Mutating a nanobody against an enoyl-CoA hydratase

The target is an enoyl-CoA hydratase from Alphaproteobacteria: MANFVRTVLEERPEGKVARVAIDNQRKLNTLNSRVIGELNDTLASLDDDKDIAVLVLTGAGEKSFVGGADISEMVGLDPATARTFITNMHHACRRARFFHAPVIARVNGFSLGAGMELAAACDLVIACKSAQFSMPEVRVGIPSVIDAALLPRILGFNLARDLVLTGRSLSAQEAFDAGLVQRLAEDDALDAEVEKAVDEILEGGRTAMAIQKQLCNDWENNSLRDGIQLGIDAFSRSYESDEPQRMMEKFLNRPR

The starting binder is a nanobody: EVQLVESGGGLVQTGDSLRLSCAASGSDISNAVVAWFRQAPGKQRELVARVISADKTYYADFAKVRFTISRDTAKQTVYLQMSSLRPEDTAVYYCAVLKNGERYWGQGTQVTVSS

A model of the two together, with the target as the first chain:
């Protein structure tokens, strides 16, 4: 009866905070085709709401962020249906990565396989200390694919190879030290750390944030030289609204 | 599921003080993000104060000097101490808790400040 993807919108003076929870707790928040479809539909619908200033993505409960793809479904795939399944999984990661506003992965536990890929596709990863990350696909006879390709860029090539070839776990502390996790919290303080990041994001200009996130994505696919030129163009584009003037005037008039 | 019940509202005069309470049950809120919001007639609900952690508290500009949010973890209760009340503070005050990534609301308590 209950939906697998739950959404709460919170009004703030700076814009809306969207809180999205994947809720398949009995299966450690694993992703079957229905959960993937609901997540895709939810992220697409929320992306149409340009008043959303930040999105927080998490797993319901206390044990798992996302425990991976559903092995019970995957055992029945053939080459054609495998392509469809994994393409829809990639679309969910892509929708997080290209969402118009910053996306925070609130990693509250297991972040395995597709779960690690989904976390890596978010703009910020904030994890509790008990969280664990792994890419264990080879242990069930499939490769780590799609958004696992982000991992060499985040972790370096050799740590990424270690993870996808051994399937071993990476602790939250190791993921923080390696750069996948930007902020690490005690298990009971995870929401406080996420709210600090939300507040910092909300202090930024709405239009500037959208342009900045697009520019961050552009940097990943372009040379240093081209990325600099894209930034010059983005800077010029930011002045097509009056947001820079309004916010600079606010800054200049602040109590000193 | 967290259940929140506000109390302590009422009719007071300009300049008075008032302490709102929010009793929490159904889950431990000791490390939750807790907040007070208010909604005046015909206006949107607005944040009054929020405790993110023991060392980090946010107050809206209108509340920074006059209101204090606090938490008693032994009683599982959130407080809003309001002083120097003004007619502009007239609103329904709502307790809110963020726990395990989910937001919970109370039913609200009316505060009315007369001239």
């Amino acid at each position: 009866m209950a939906n697998f993807v739950r959404t709460v919108l919170e009004e703030r003076p700076e814009g809306k905070v969207a809180r999205v929870a994947i809720d398949n707790q009995r299966k450690l928040n694993t992703l079957n085709s229905r959960v993937i479809g609901e997540l895709n539909d939810t992220l697409a619908s929320l992306d149409d709401d340009k008043d959303i200033a930040v999105l927080v993505l998490t797993g319901a409960g206390e044990k798992s962020f996302v425990g991976g793809a559903d092995i019970s479904e995957m055992v029945g795939l053939d080459p054609a249906t495998a392509r469809t399944f994994i393409t829809n999984m990639h679309h969910a990661c892509r929708r997080a990565r290209f969402f118009h506003a910053p996306v925070i992965a609130r990693v509250n536990g297991f972040s395995l396989g597709a779960g690690m890929e989904l976390a890596a596709a978010c703009d910020l990863v904030i994890a509790c200390k008990s969280a664990q990350f792994s890419m264990p696909e080879v242990r069930v006879g499939i490769p780590s694919v799609i958004d696992a390709a982000l991992l060499p860029r985040i972790l370096g090539f050799n740590l990424a190879r270690d993870l996808v070839l051994t399937g071993r776990s990476l602790s939250a502390q190791e993921a923080f030290d390696a750069g996948l996790v930007q902020r690490l919290a005690e298990d009971d303080a995870l929401d406080a750390e996420v709210e600090k990041a939300v507040d910092e994001i909300l202090e930024g200009g709405r239009t500037a944030m959208a342009i900045q996130k697009q520019l961050c994505n552009d940097w990943e696919n372009n040379s240093l030289r081209d990325g600099i030129q894209l930034g010059i163009d983005a800077f010029s584009r930011s002045y097509e609204s009056d947001e820079p003037q309004r916010m600079m005037e606010k800054f200049l008039n602040r109590p000193r | 599921e967290v259940q929140l019940v506000e109390s302590g509202g009422g009719l007071v005069q300009t300049g008075d003080s008032l302490r709102l309470s929010c009793a929490a049950s159904g889950s431990d809120i000791s490390n939750a993000v807790v907040a007070w919001f208010r909604q005046a007639p015909g206006k949107q609900r607005e944040l009054v104060a929020r405790v993110i952690s023991a060392d980090k508290t946010y107050y809206a500009d209108f509340a920074k000097v006059r209101f204090t949010i606090s938490r008693d973890t032994a009683k599982q209760t959130v407080y809003l101490q309001m002083s120097s009340l003004r007619p502009e503070d007239t609103a329904v005050y709502y307790c809110a808790v963020l726990k395990n990534g989910e937001r919970y609301w109370g039913q609200g308590t009316q505060v009315t400040v007369s001239s």

Both chains are numbered sequentially, without antibody numbering. All structures and effects of mutation here are computed, not measured.

The target site comprises an acid-rich helical face (D191, A192, V194, E195, K196, D199), strands carrying E10, several arginines and small hydrophobic residues, and loop residues E62, D188 and A189. The binder's CDR1 and CDR2 meet mainly the helix, while CDR3 reaches the strands. Each trial mutates the reference, the best design so far, and is compared with it.

Trial 1 makes N100P in CDR3, where the asparagine hydrogen-bonds to target E62 and, through its backbone, to D191. The variant's predicted hold on the target is looser, and no reliable pose emerges. Proline lacks both the side-chain amide and a backbone NH, so it probably cannot maintain these bonds.

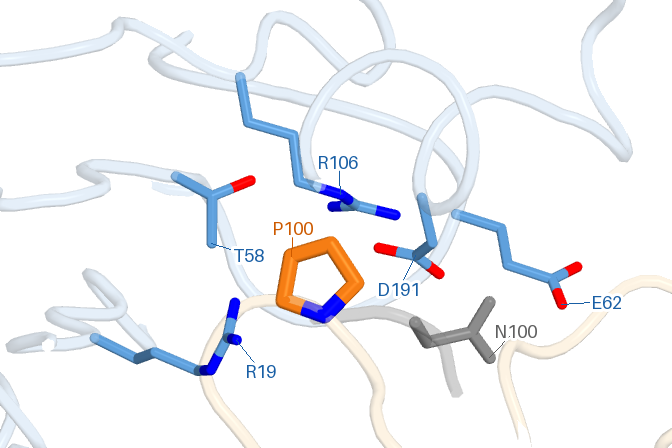
N100P laid onto the reference pose near target E62 and D191, with the old side chain gray, the new one orange and target residues blue. Dashes in these pictures mark polar contacts in a single prediction; the text counts only contacts that most of the models share.

Trial 2 combines L98I/N100S/G101N. Binder L98 lies against target R19, D191 and E195, and G101, like N100, makes a backbone hydrogen bond to D191. The predicted verdict is destabilizing for binding. The binder's placement becomes uncertain, and no single mutation can be blamed.

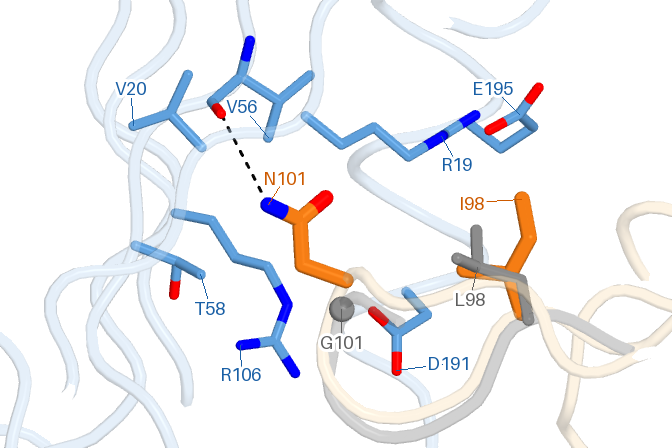
L98I and G101N near target R19, D191 and E195.

Trial 3 makes I52V in CDR2, where isoleucine touches target A192, E195 and K196. The mutation is predicted to be highly favorable for binding and enters the reference. Valine touches only A192, while binder N31 gains contact with target A189. The shorter side chain may let this particular design settle better against the helix.

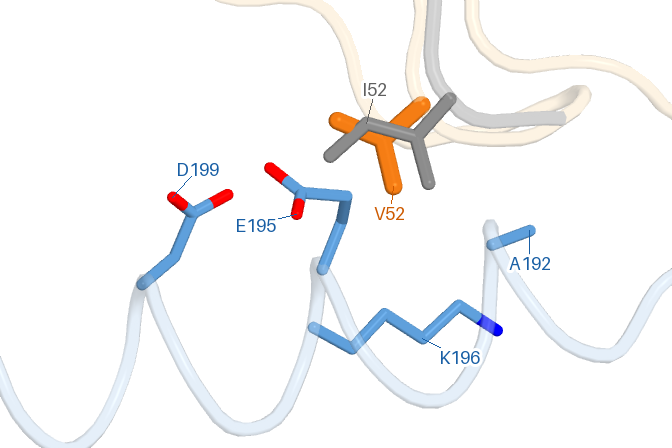
I52V beside target A192, E195 and K196.

Trial 4 makes K56Y, replacing a CDR2 lysine with no lasting target contact. This binder is predicted to bind much more weakly than the reference. The tyrosine rests against target K196 and D199 and hydrogen-bonds to D199, which hardly explains a loss. The pose may shift, since binder Q44 and L47 now touch target E11 and R12, and N31 loses A189.

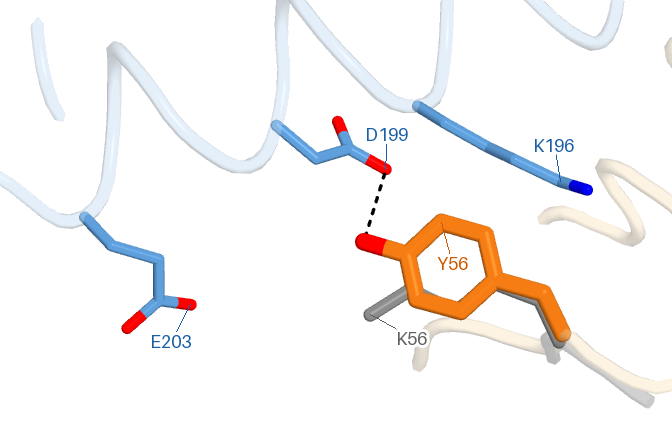
K56Y near target K196, D199 and E203.

Trial 5 makes R103F in CDR3. The arginine forms a salt bridge with target E10 but lies near the like charges of R12 and R19. No net effect on binding is predicted, and the reference stays. Phenylalanine packs against E10 and R19, so new packing and reduced repulsion may offset the lost salt bridge.

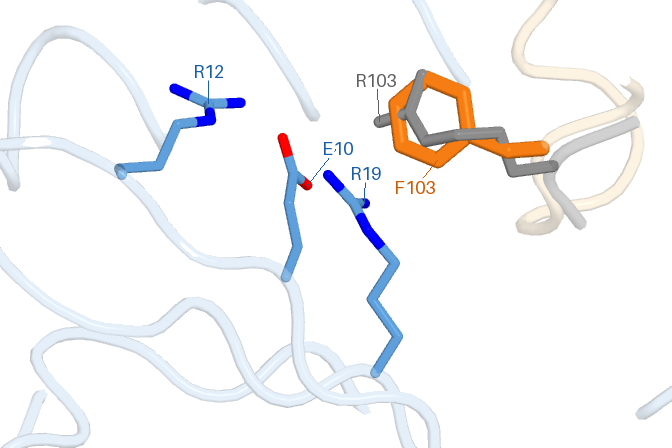
R103F among target E10, R12 and R19.

Trial 6 makes S53H at a CDR2 serine that only grazes target K196. The variant is predicted to be a much weaker binder and finds no dependable pose. A ring may be too bulky so near the helix.

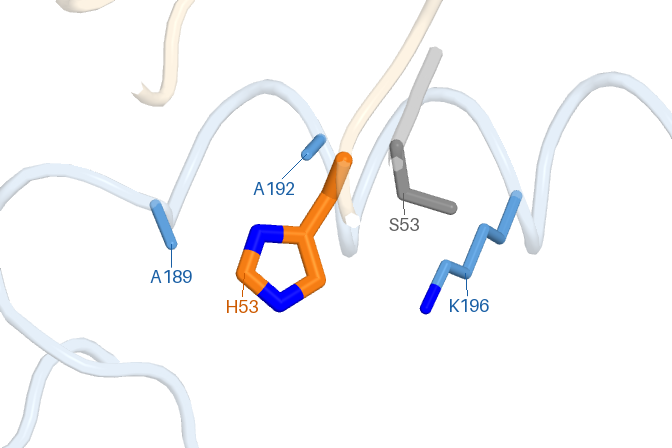
S53H laid onto the reference pose near target A189, A192 and K196.

Trial 7 combines K56Y/G101P/R103F, replacing the noncontacting lysine, the glycine bonded to target D191 and the arginine paired with target E10. The predicted hold is far firmer, and all three mutations are carried forward. Y56 again engages target K196 and D199, P101 packs against R19 and A21, and F103 against E10. Binder N100 leaves E62, hydrogen-bonds to R19 and D191, and touches R106. Proline may brace CDR3 in a better shape, but it is never tested alone, so the credit belongs to the combination.

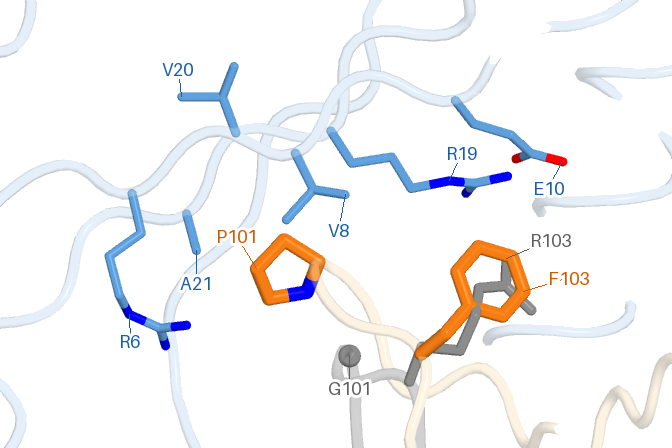
G101P and R103F near target E10, R19 and A21, with the old binder laid onto the new pose.

Trial 8 combines L98A/N100D/P101D. Binder L98 now touches target R19 and E195, N100 links R19 to D191, and P101 covers R19 and A21. The change is predicted to be strongly destabilizing for binding, leaving no trustworthy pose. Lost packing and two new carboxylates near target D191 are both plausible causes.

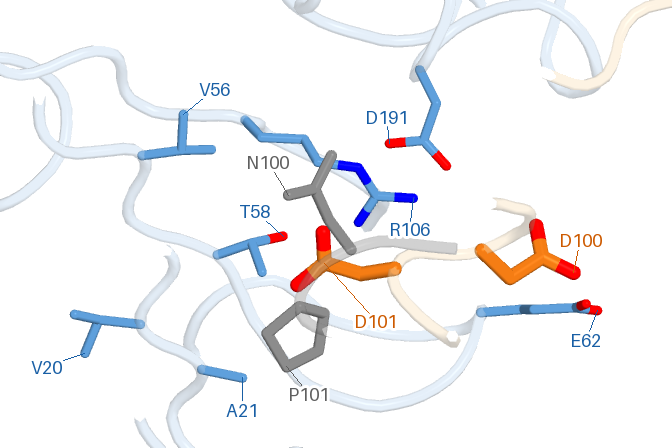
N100D and P101D laid onto the reference pose near target A21, R106 and D191.

Trial 9 combines Y58H/P101M/F103Y. Binder Y58 in CDR2 brushes target E14, P101 sits on R19 and A21, and F103 on E10. The set is predicted to be highly unfavorable. H58 makes no stable contact, M101 reaches target R19, V56, T58 and R106, and Y103 hydrogen-bonds to E10. However, binder L98 loses its packing against R19 and N100 its hydrogen bond to it, suggesting that the new contacts disturb the loop.

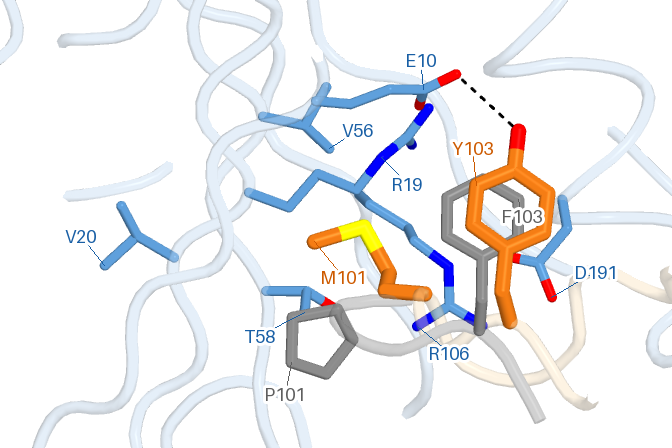
P101M and F103Y near target E10, R19, V56, T58 and R106.

Trial 10 makes L98Y at the leucine lying against target R19 and E195. This binder is expected to bind more weakly than the reference. Tyrosine keeps E195 and hydrogen-bonds to target E10, but leaves R19, and binder N31 loses A189. Leucine's shape probably suits the space between strand and helix better.

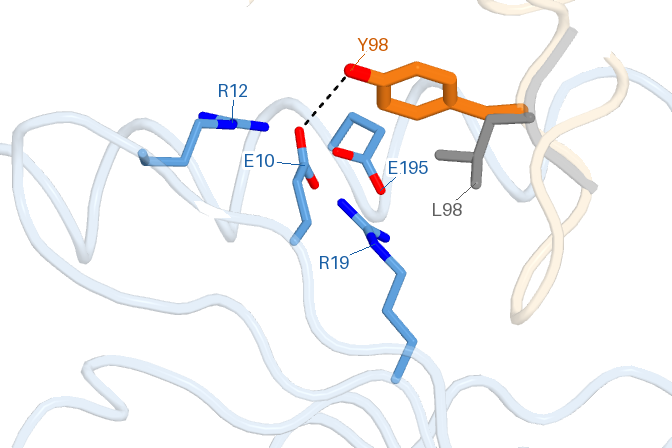
L98Y near target E10, R19 and E195.

Trial 11 makes S53W, again at the serine that just reaches target K196. A large impairment of binding is predicted. Tryptophan does pack against K196, so the contacts do not explain the loss, although histidine's similar result suggests that bulk is unwelcome.

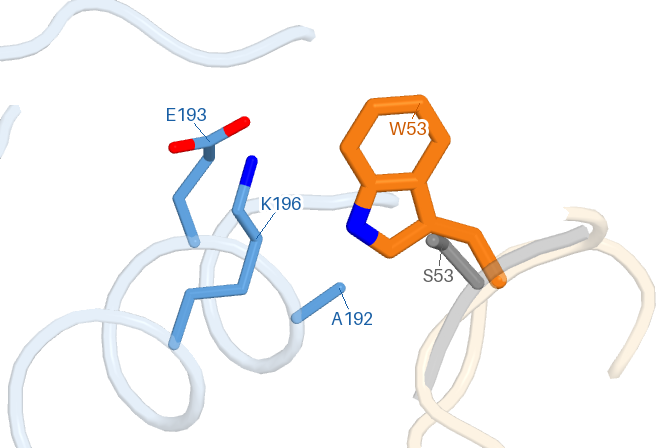
S53W near target A192, E193 and K196.

Trial 12 makes N100F, replacing the hydrogen-bonding partner of target R19 and D191. The variant is predicted to be a weaker binder. The ring packs against target R19, V56, T58 and R106, while binder N31, V33 and L98 each lose a contact. Hydrophobic packing apparently cannot replace the polar link to D191, which proline would also lack.

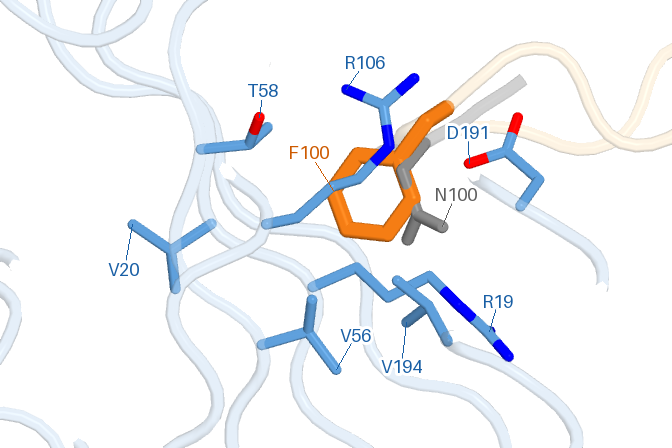
N100F near target R19, V56, T58, R106 and D191.

Trial 13 makes Y58T at the tyrosine that brushes target E14. The predicted hold is firmer, and the mutation joins the reference. Threonine only grazes target D199, so contacts offer little explanation. Shedding a large, little-used ring may ease the fit.

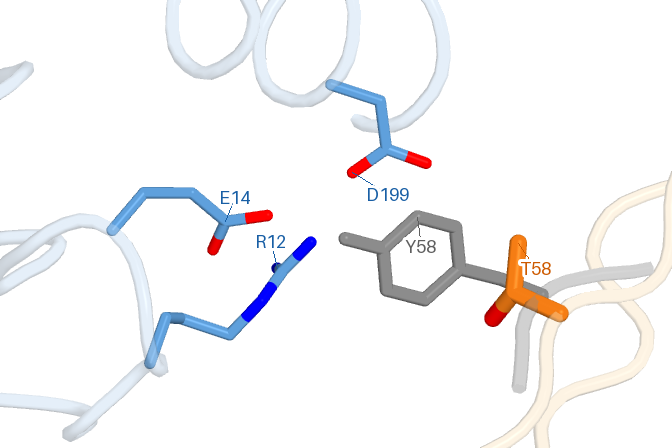
Y58T near target R12, E14 and D199.

Trial 14 makes V52I, reversing the earlier mutation at the valine touching target A192. The predicted verdict is neutral, and valine stays. Isoleucine regains E195 and K196 without benefit. Valine's earlier advantage therefore seems to depend on the surrounding sequence.

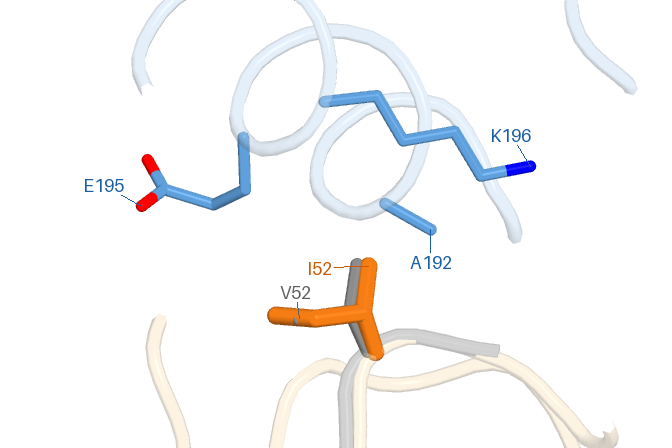
V52I beside target A192, E195 and K196.

Trial 15 combines R50S/S53K/E102L. Binder R50 in CDR2 forms salt bridges with target E195 and D199 despite lying near R12, S53 skims K196, and E102 in CDR3 pairs with R6. The set is predicted to be very unfavorable. S50 has no steady partner, L102 scarcely reaches target V8, and K53 touches A192 and pairs with E193. That new salt bridge apparently cannot repay those lost, though the individual effects are not separated.

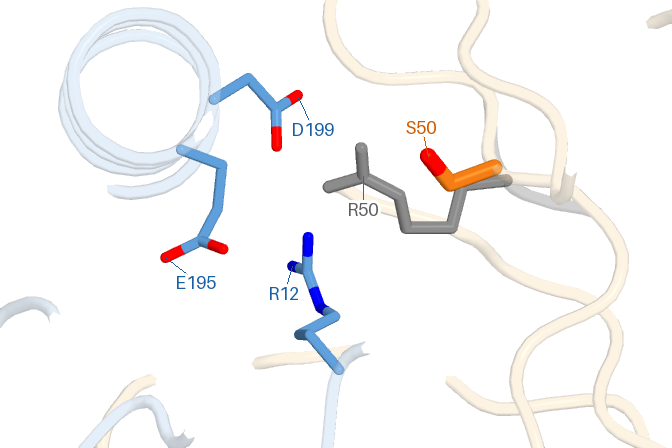
R50S near target R12, E195 and D199.

Trial 16 combines S30G/V52I/P101A. Binder S30 in CDR1 has no regular target contact, V52 touches target A192, and P101 rests on R19 and A21. This binder is predicted to bind far more weakly. G30 remains out of contact, and I52 again adds E195 and K196. A101 touches target R106 and restores the backbone bond to D191, while N100 returns to E62, much as in the starting loop. Since V52I alone is neutral, losing proline is a likely cause, though S30G may contribute.

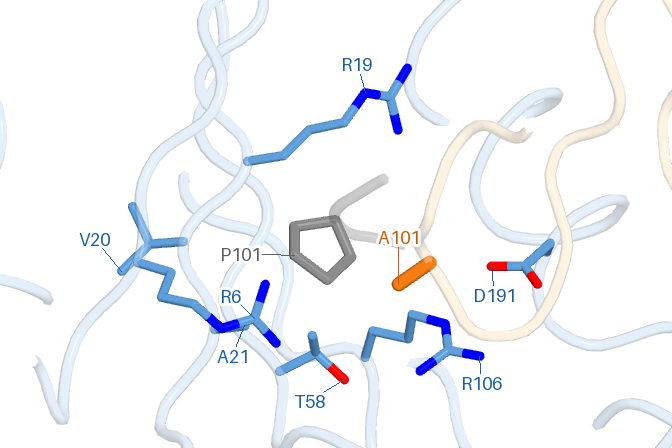
P101A near target R19, A21, R106 and D191.

Trial 17 makes R50S alone, at the arginine paired with target E195 and D199. The predicted result is impaired binding. Serine makes no lasting contact, though binder V52 now reaches target K196. The salt bridges appear to outweigh any repulsion from target R12.

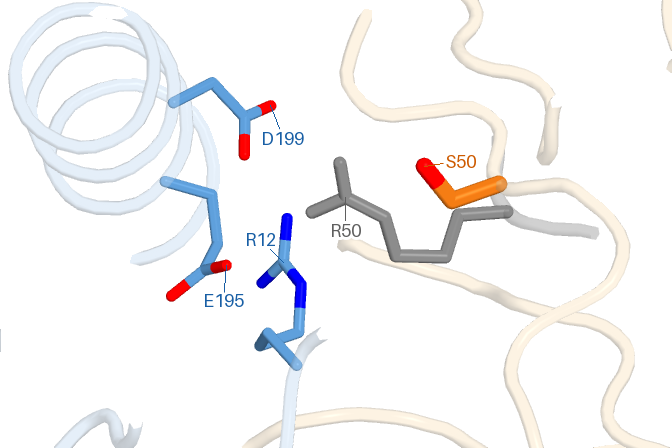
R50S near target R12, E195 and D199.

The best design is the reference from trial 13, carrying I52V/K56Y/Y58T/G101P/R103F. It has a confidently modelled interface and is predicted to bind far better than the starting nanobody.

Its sequence is: EVQLVESGGGLVQTGDSLRLSCAASGSDISNAVVAWFRQAPGKQRELVARVVSADYTTYADFAKVRFTISRDTAKQTVYLQMSSLRPEDTAVYYCAVLKNPEFYWGQGTQVTVSS

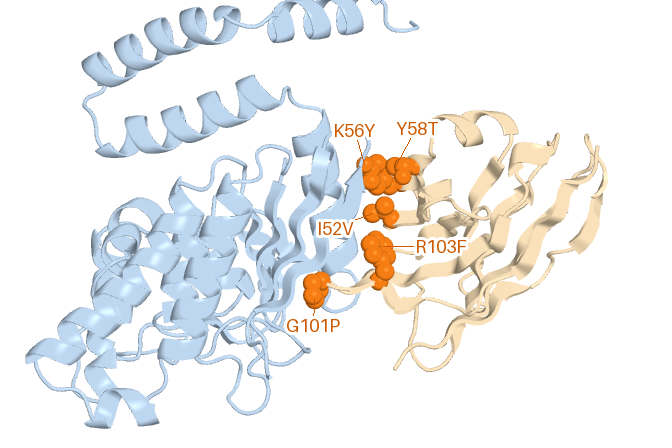
The final complex, with the target pale blue, the binder pale orange and the mutated side chains as orange spheres.

Along the target helix, the predictions favor a positive charge at binder position 50 to meet E195 and D199, and a compact hydrophobic residue at 52 over A192. They favor keeping serine at 53 and prefer threonine to tyrosine at 58. Tyrosine at 56 engages target K196 and D199, but is favored only together with the CDR3 mutations. Binder N31 and V33, never mutated, cover target D188, A189 and the adjoining helix.

Toward the strands, the predictions favor leucine at binder position 98 against target R19 and E195, asparagine at 100 linking R19 to D191, and proline at 101 over R19 and A21. Position 103 accepts arginine or phenylalanine beside target E10, while binder K99 and E102 pair with target E62 and R6. The changes to avoid are rings at binder positions 53, 98 and 100, loss of the charge at 50, and probably replacement of P101, even when the new side chain makes more contacts.